# Minibinder design against a Thermocrispum DUF6188 protein

The target was a DUF6188 family protein from Thermocrispum, possibly a single domain of it.

Target sequence: MDLGVAGQFIAEATGEFALVVRTDGGVEVRVESDFTVSGNRGTVTYSPDTITDSTVFNWLVGKRIIAAVVDDAGALTMTLADGTKISVPPDEEFEAWTLAGPGARKIVSMPGGELTVFSGDK

The site combined a strand surface, whose hydrophobic side chains lay beside a lysine, with loops and a short helix bearing exposed phenylalanines and acidic residues. A 92-residue minibinder met it with two helices.

Starting binder sequence: GEEERMRALLDLHLANIQELFAVYRSYLKEMRALGASDEDIARHKEQHEEHKRQLYAVYKEGDAEKLRALFEELRAKLIALGDEIVAKARGQ

Predicted complex (target, then binder):
């Protein structure tokens, strides 16, 4: 599933016990489960419980999103123009990530990775 | 219609989870600042996780009133355990 955010820029990125990304297209992606950030400087895995500095992801602000896709297992991959990749696997017990978009659009990776989707208003 | 009802139920469920997480996060910060034991921090985390499981189970039933009532009960319990652990850490 394509999340339809390609070409948008990250306007906010906050990291206190979560990763929350807001785009200039009015989309919010919230990550509340383990995730990986990879790029030219290597790969870091984050556990939300250990993220105590809200500014840790400020360097993402201003980056252009070139792809954001969800696979059949409910895993989210977001790729930025600078080669940064944010990867969120599904969580067996909890909602791993959510998307809120314009027109009350909502997508949730439910426990086990199944997606609940509301496409939003026309 | 039915889609609007299901969307409202999902919105309620997600708002409840986010609010419960905010309570959990607030206590985790305070417990760490006070030097609470790893065991007590784990107890609070485990209760938070169990509360999320219970909320999801009720969300699947589709009953918004039951979901609201459960959330208020679970929020109060999470606060009460958080207060207990903070008081213990302050007395150390």
């Amino acid at each position: 599933m394509d999340l339809g955010v390609a070409g948008q820029f990250i306007a906010e990125a906050t990291g206190e016990f979560a990763l929350v990304v807001r785009t200039d297209g009015g989309v919010e992606v919230r990550v509340e489960s383990d995730f990986t950030v990879s790029g030219n400087r290597g790969t870091v895995t984050y556990s939300p419980d250990t993220i105590t500095d809200s500014t840790v992801f400020n360097w993402l602000v201003g980056k252009r999103i070139i792809a954001a896709v969800v696979d059949d297992a409910g895993a989210l991959t977001m790729t930025l123009a600078d080669g940064t990749k944010i990867s969120v696997p599904p969580d067996e017990e909890f909602e791993a990530w959510t998307l809120a978009g314009p027109g009350a659009r909502k997508i949730v990776s439910m426990p086990g990775g199944e997606l609940t989707v509301f496409s939003g208003d026309k | 219609g039915e889609e609007e009802r299901m969307r409202a139920l999902l919105d309620l469920h997600l708002a409840n989870i986010q609010e419960l997480f905010a309570v959990y996060r607030s206590y985790l910060k305070e417990m760490r600042a006070l030097g609470a034991s790893d065991e007590d921090i784990a107890r609070h985390k485990e209760q938070h996780e169990e509360h999320k499981r219970q909320l999801y189970a009720v969300y699947k039933e589709g009953d918004a009133e039951k979901l609201r009532a459960l959330f208020e009960e679970l929020r109060a319990k999470l606060i009460a355990l958080g207060d207990e652990i903070v008081a213990k850490a302050r007395g150390q």

All structures and binding outcomes here were computed, not measured. Each candidate carried one binder mutation and was compared with the parent, the best design up to that point.

## 1. Arginine 25 to tyrosine

Mutating arginine 25 to tyrosine, in helix 1, raised predicted affinity. The arginine had lain against target Glu16 and Phe17. In a shifted pose, tyrosine packed against target Phe17, Arg30 and Glu32 and hydrogen-bonded to Glu32. A ring with a polar tip plausibly suited this mixed aromatic and charged patch. The candidate became the parent.

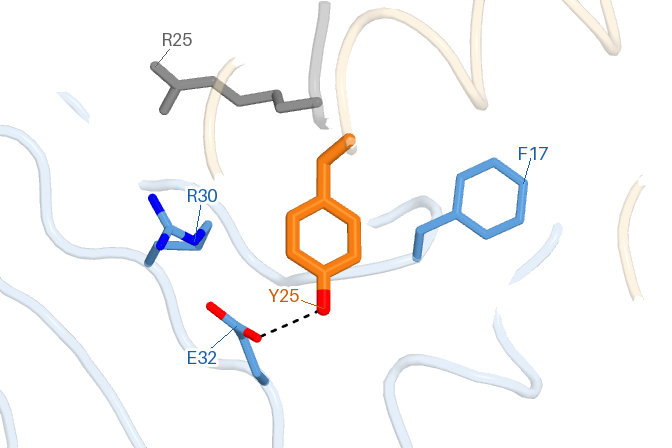
Arginine 25 (gray) to tyrosine (orange) beside target Phe17, Arg30 and Glu32 (blue), with the old binder laid onto the new pose. Each close-up shows one of several predicted models, with close polar atoms joined by dashes; some don't hold up in repeat predictions, and the text doesn't count them.

## 2. Phenylalanine 21 to arginine

Phenylalanine 21 to arginine, in helix 1, gave a better predicted binder. The ring had only grazed target Arg30 and Glu95. Arginine formed a salt bridge with target Glu32 and a hydrogen bond to the Phe17 backbone, probably making better use of polar surroundings. The pose shifted again, leaving binder Tyr25 against target Phe17 and Asp49. This mutation was carried forward too.

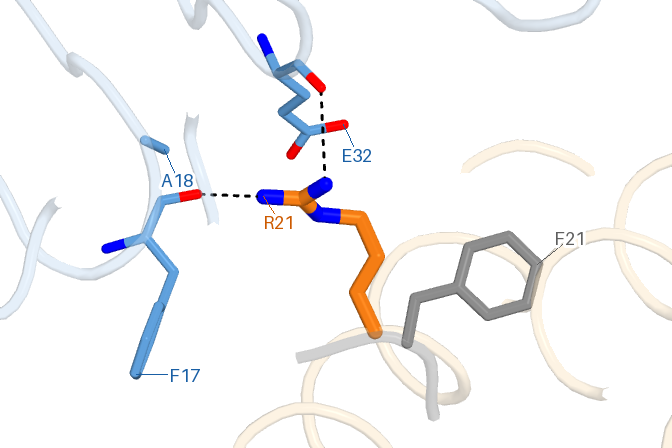
Phenylalanine 21 to arginine near target Phe17, Ala18 and Glu32, with the old binder laid onto the new pose.

## 3. Lysine 29 to leucine

Predicted affinity for the lysine 29 to leucine candidate stayed about the same. This helix 1 position lost its salt bridge to target Glu16 but still packed on Phe17, suggesting that the bridge contributed little. The parent stood.

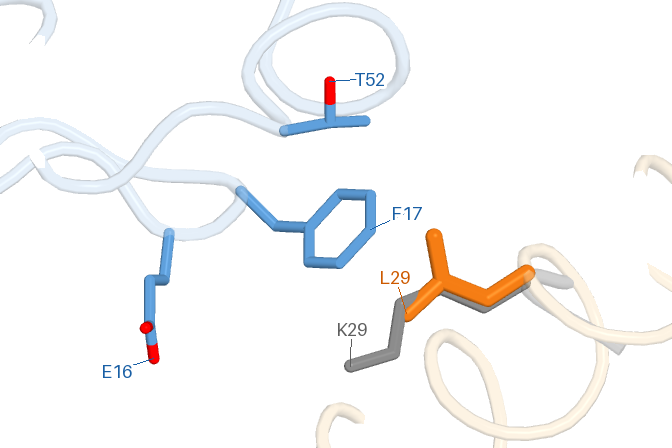
Lysine 29 to leucine near target Glu16, Phe17 and Thr52.

## 4. Tyrosine 25 to glutamate

My read on tyrosine 25 to glutamate was a large loss in predicted affinity. Tyrosine had packed on target Phe17 and Asp49 and hydrogen-bonded to Asp49; glutamate kept only the Phe17 contact. Losing the ring while bringing negative charge near an aspartate probably compounded the damage. Tyrosine stayed.

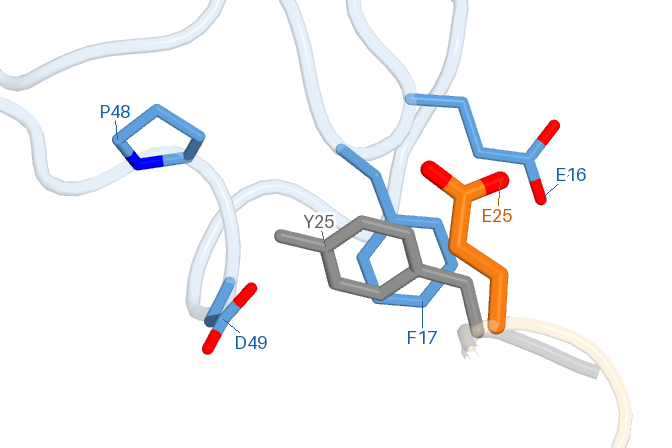
Tyrosine 25 to glutamate among target Glu16, Phe17, Pro48 and Asp49.

## 5. Glutamate 49 to histidine

The glutamate 49 to histidine candidate matched the parent in modelled binding. Both side chains packed from helix 2 against target Phe94, while binder Arg53 lost its contact with that ring. Histidine offered no evident advantage and was not kept.

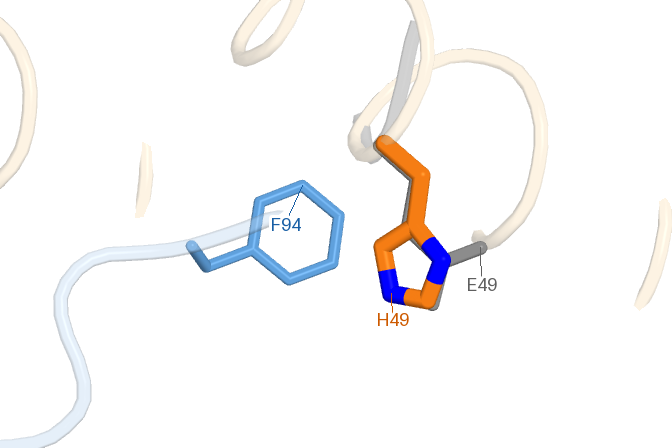
Glutamate 49 to histidine beside target Phe94.

## 6. Arginine 53 to methionine

Mutating arginine 53 to methionine, in helix 2, lowered predicted affinity. Arginine had formed a salt bridge with target Glu93 and packed on Phe94. Methionine merely rested against Glu93, and a neutral side chain was probably a poor partner for that carboxylate. The parent was retained.

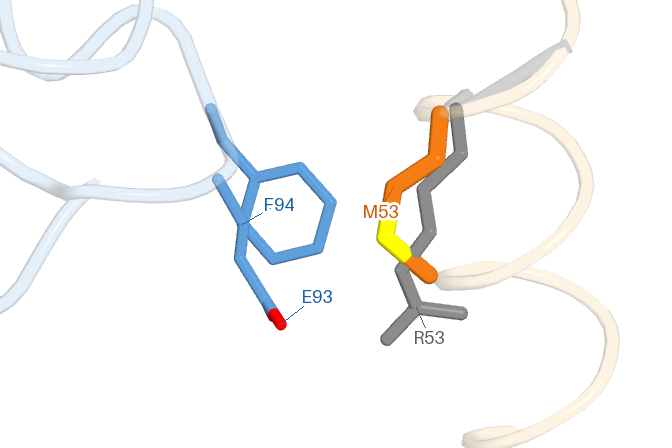
Arginine 53 to methionine beside target Glu93 and Phe94.

## 7. Lysine 52 to arginine

Lysine 52 to arginine, in helix 2, made a better binder in the model. Arginine preserved the packing on target Phe94 and added a salt bridge to Glu95. Binder Ile17 and Gln18 also gained contacts with target Glu95 and Arg30, respectively, while a few others lapsed, so the bridge could not be singled out as the cause. This became the parent.

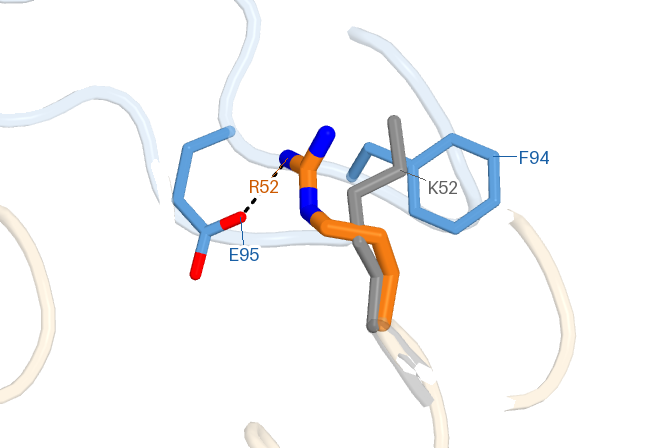
Lysine 52 to arginine beside target Phe94 and Glu95.

## 8. Arginine 7 to methionine

Predicted affinity held steady for arginine 7 to methionine, early in helix 1. Methionine still packed on target Phe118 but could not reproduce arginine's hydrogen bond to the Ala104 backbone. That bond appeared dispensable, and the mutation was set aside.

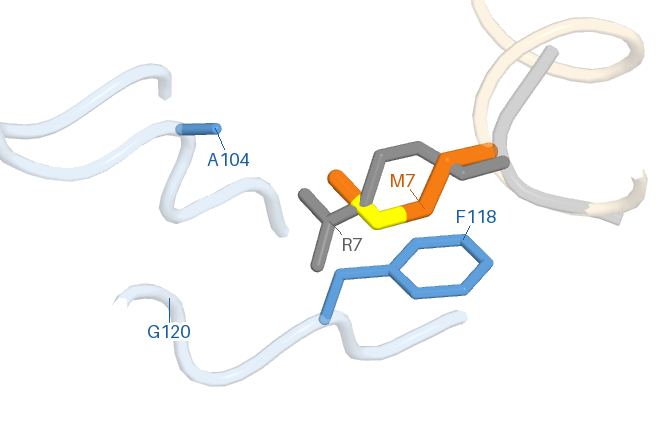
Arginine 7 to methionine near target Ala104, Phe118 and Gly120.

## 9. Tyrosine 25 to leucine

I read tyrosine 25 to leucine as a loss in computed affinity. Leucine touched target Phe17 but lost both packing and hydrogen bonding with Asp49, and binder Lys45 lost its bridge to that aspartate. Hydrophobicity alone seemed insufficient; tyrosine's reach and hydroxyl probably mattered. It remained in place.

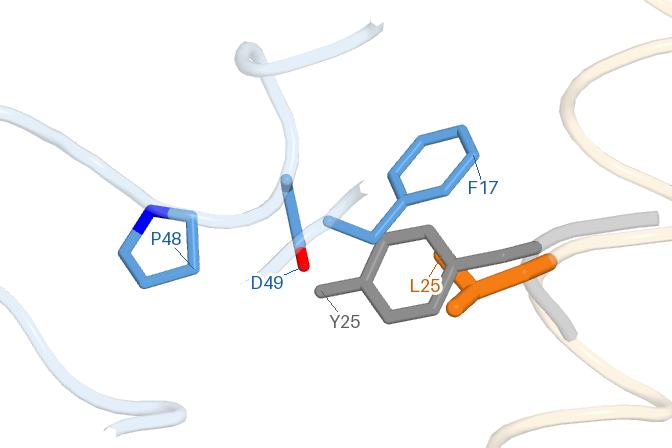
Tyrosine 25 to leucine near target Phe17, Pro48 and Asp49.

## 10. Glutamate 49 to aspartate

The glutamate 49 to aspartate candidate paralleled the parent in predicted binding. The shorter side chain still reached target Phe94, though binder Lys45 lost its bridge to target Asp49. As with histidine, the position seemed tolerant, and the parent was unchanged.

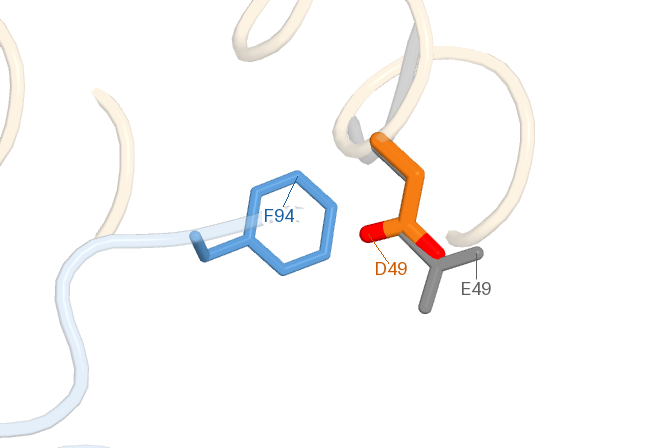
Glutamate 49 to aspartate beside target Phe94.

## 11. Arginine 52 to alanine

Mutating arginine 52 to alanine left predicted affinity about level. Alanine retained contact with target Phe94 but lost the Glu95 salt bridge, and several helix 1 contacts rearranged. The bridge was apparently not essential, and the contacts did not explain why arginine had surpassed lysine. Arginine was kept.

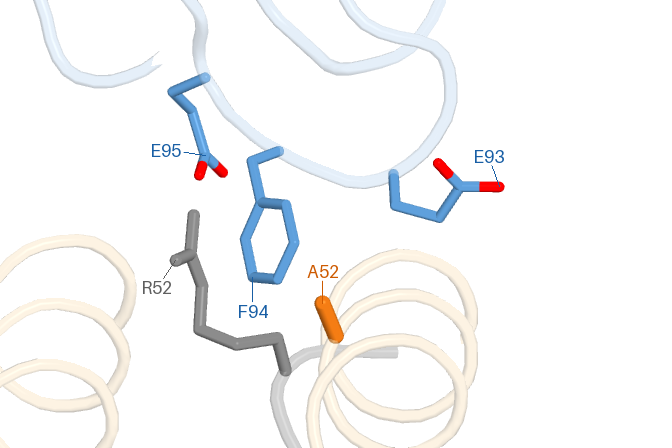
Arginine 52 to alanine near target Glu93, Phe94 and Glu95.

## 12. Lysine 29 to glutamate

Lysine 29 to glutamate brought no real change in predicted binding. The salt bridge to target Glu16 disappeared, while packing on Phe17 persisted. With positive, neutral and negative side chains faring alike, charge seemed unimportant here. The parent stood.

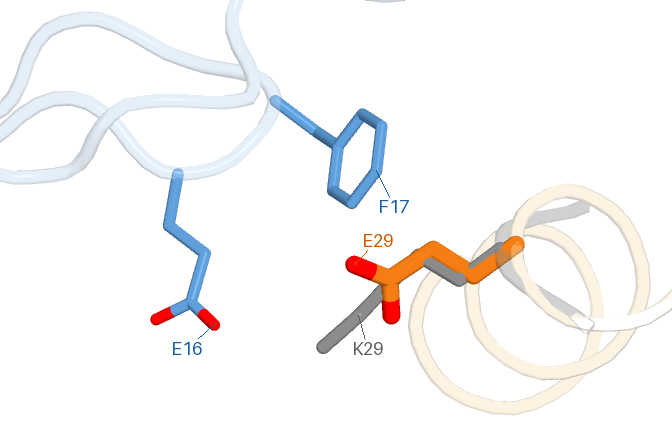
Lysine 29 to glutamate beside target Glu16 and Phe17.

## 13. Arginine 32 to alanine

Expected affinity for arginine 32 to alanine, late in helix 1, stayed about the same. Arginine had hydrogen-bonded to the backbone of target Asp49, whereas alanine made no lasting contact. The position was probably peripheral, and the mutation was not adopted.

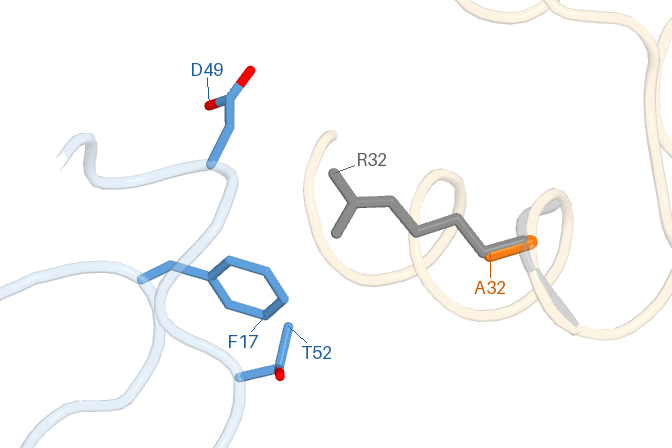
Arginine 32 to alanine near target Phe17, Asp49 and Thr52.

## 14. Leucine 10 to glutamine

My read on leucine 10 to glutamine was a drop in predicted affinity. From helix 1, leucine had packed against target Lys106, Val108 and Phe118. Glutamine kept only the last two, and binder Glu3 lost touch with Phe118. A polar amide was probably ill suited to this largely hydrophobic strand surface. Leucine stayed.

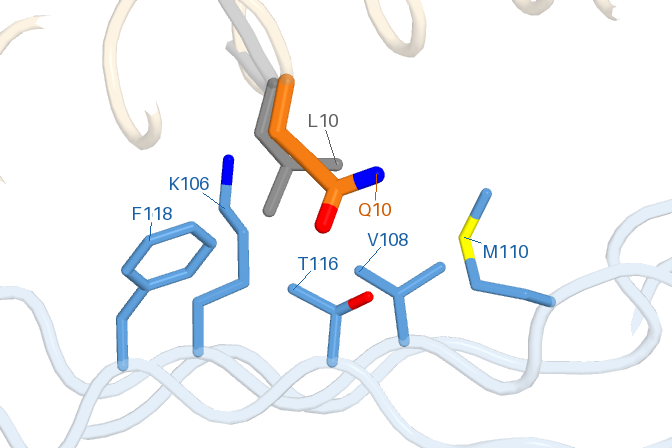
Leucine 10 to glutamine among target Lys106, Val108, Met110, Thr116 and Phe118.

## 15. Arginine 53 to lysine

The arginine 53 to lysine candidate ran level with the parent in modelled binding. Lysine maintained the salt bridge to target Glu93 and packed on Glu93 and Phe94. Set beside the methionine result, this suggested that positive charge mattered more than which residue supplied it. The parent was retained.

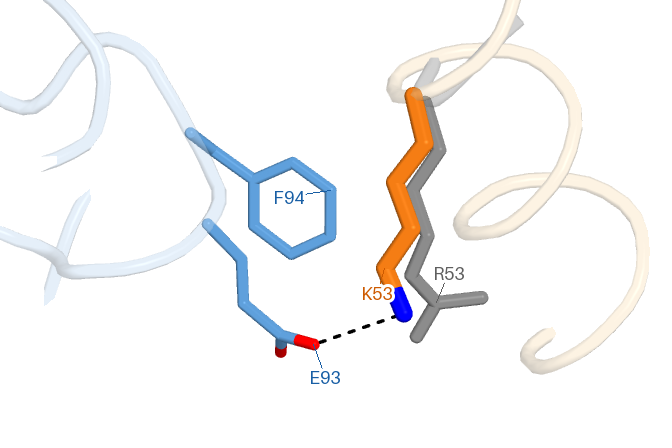
Arginine 53 to lysine beside target Glu93 and Phe94.

## 16. Arginine 7 to aspartate

Mutating arginine 7 to aspartate barely moved predicted affinity. Aspartate exchanged the backbone hydrogen bond at target Ala104 for a salt bridge to Lys106 and still touched Phe118. Some packing elsewhere was lost, including binder Leu14 on target Lys106. The new bridge brought no net benefit, so arginine remained.

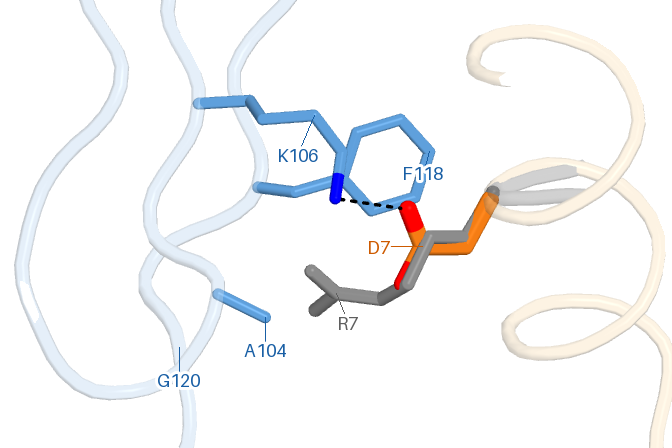
Arginine 7 to aspartate near target Ala104, Lys106, Phe118 and Gly120.

## 17. Lysine 45 to glutamate

Lysine 45 to glutamate, in helix 2, made little difference to computed binding. A salt bridge with target Asp49 gave way to two negative charges close together. The contacts did not explain this tolerance, though solvent may have screened the pair. The mutation was not kept.

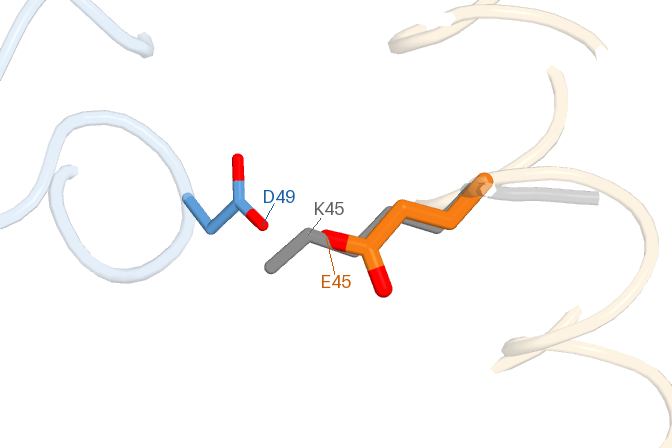
Lysine 45 to glutamate beside target Asp49.

## 18. Tyrosine 24 to lysine

Predicted affinity for tyrosine 24 to lysine, in helix 1, was essentially unchanged. Tyrosine had only brushed target Asp49, while lysine formed a salt bridge with it. As at binder position 45, charge pairing with this aspartate seemed to count for little. The parent stood.

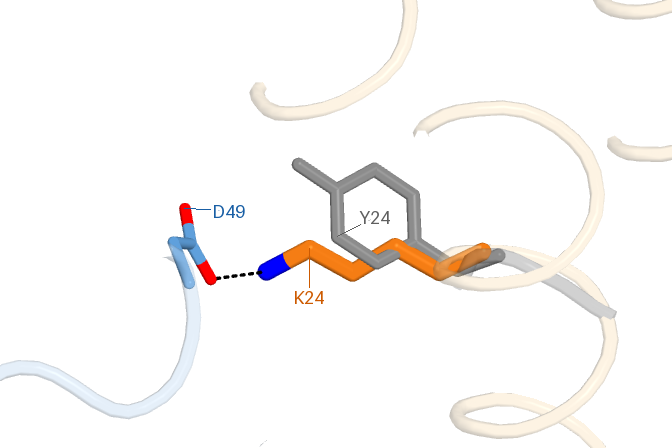
Tyrosine 24 to lysine beside target Asp49.

## The resulting design

Candidate 7 was the best overall, combining arginine 25 to tyrosine, phenylalanine 21 to arginine and lysine 52 to arginine. It was predicted to bind far better than the starting design, with a confidently modelled interface.

Final binder sequence: GEEERMRALLDLHLANIQELRAVYYSYLKEMRALGASDEDIARHKEQHEEHRRQLYAVYKEGDAEKLRALFEELRAKLIALGDEIVAKARGQ

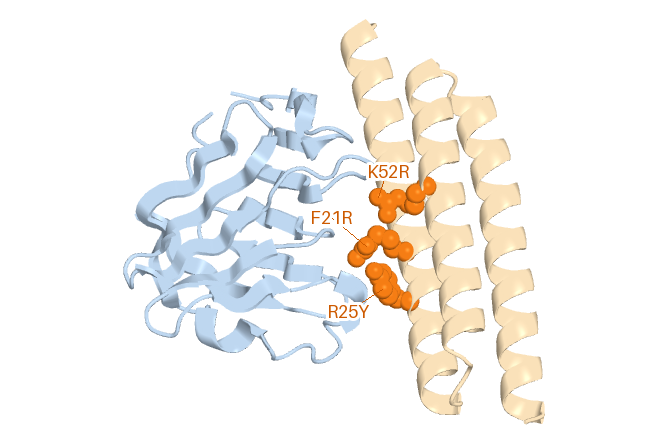
The final complex, with the target pale blue, the binder pale orange and the side chains that differ from the start as orange spheres.

## What the predictions favored

On binder helix 1, the predictions favored hydrophobic leucine at position 10 against target Lys106, Val108 and Phe118, arginine at 21 pairing with target Glu32, and tyrosine at 25 spanning target Phe17 and Asp49. On helix 2, they favored a positive side chain at 53 facing target Glu93. Arginine was preferred to lysine at 52, although alanine did about as well as arginine.

Binder positions 7, 24, 29, 32, 45 and 49 tolerated the substitutions tried, and extra salt bridges did not reliably help. Binder Asp11, His13, Leu14, Tyr56 and Tyr59 also contacted the target, but their importance went untested.

The predictions argued against a polar amide at binder position 10, losing the charge at 53, and replacing Tyr25 with an aliphatic residue or, above all, an acidic one.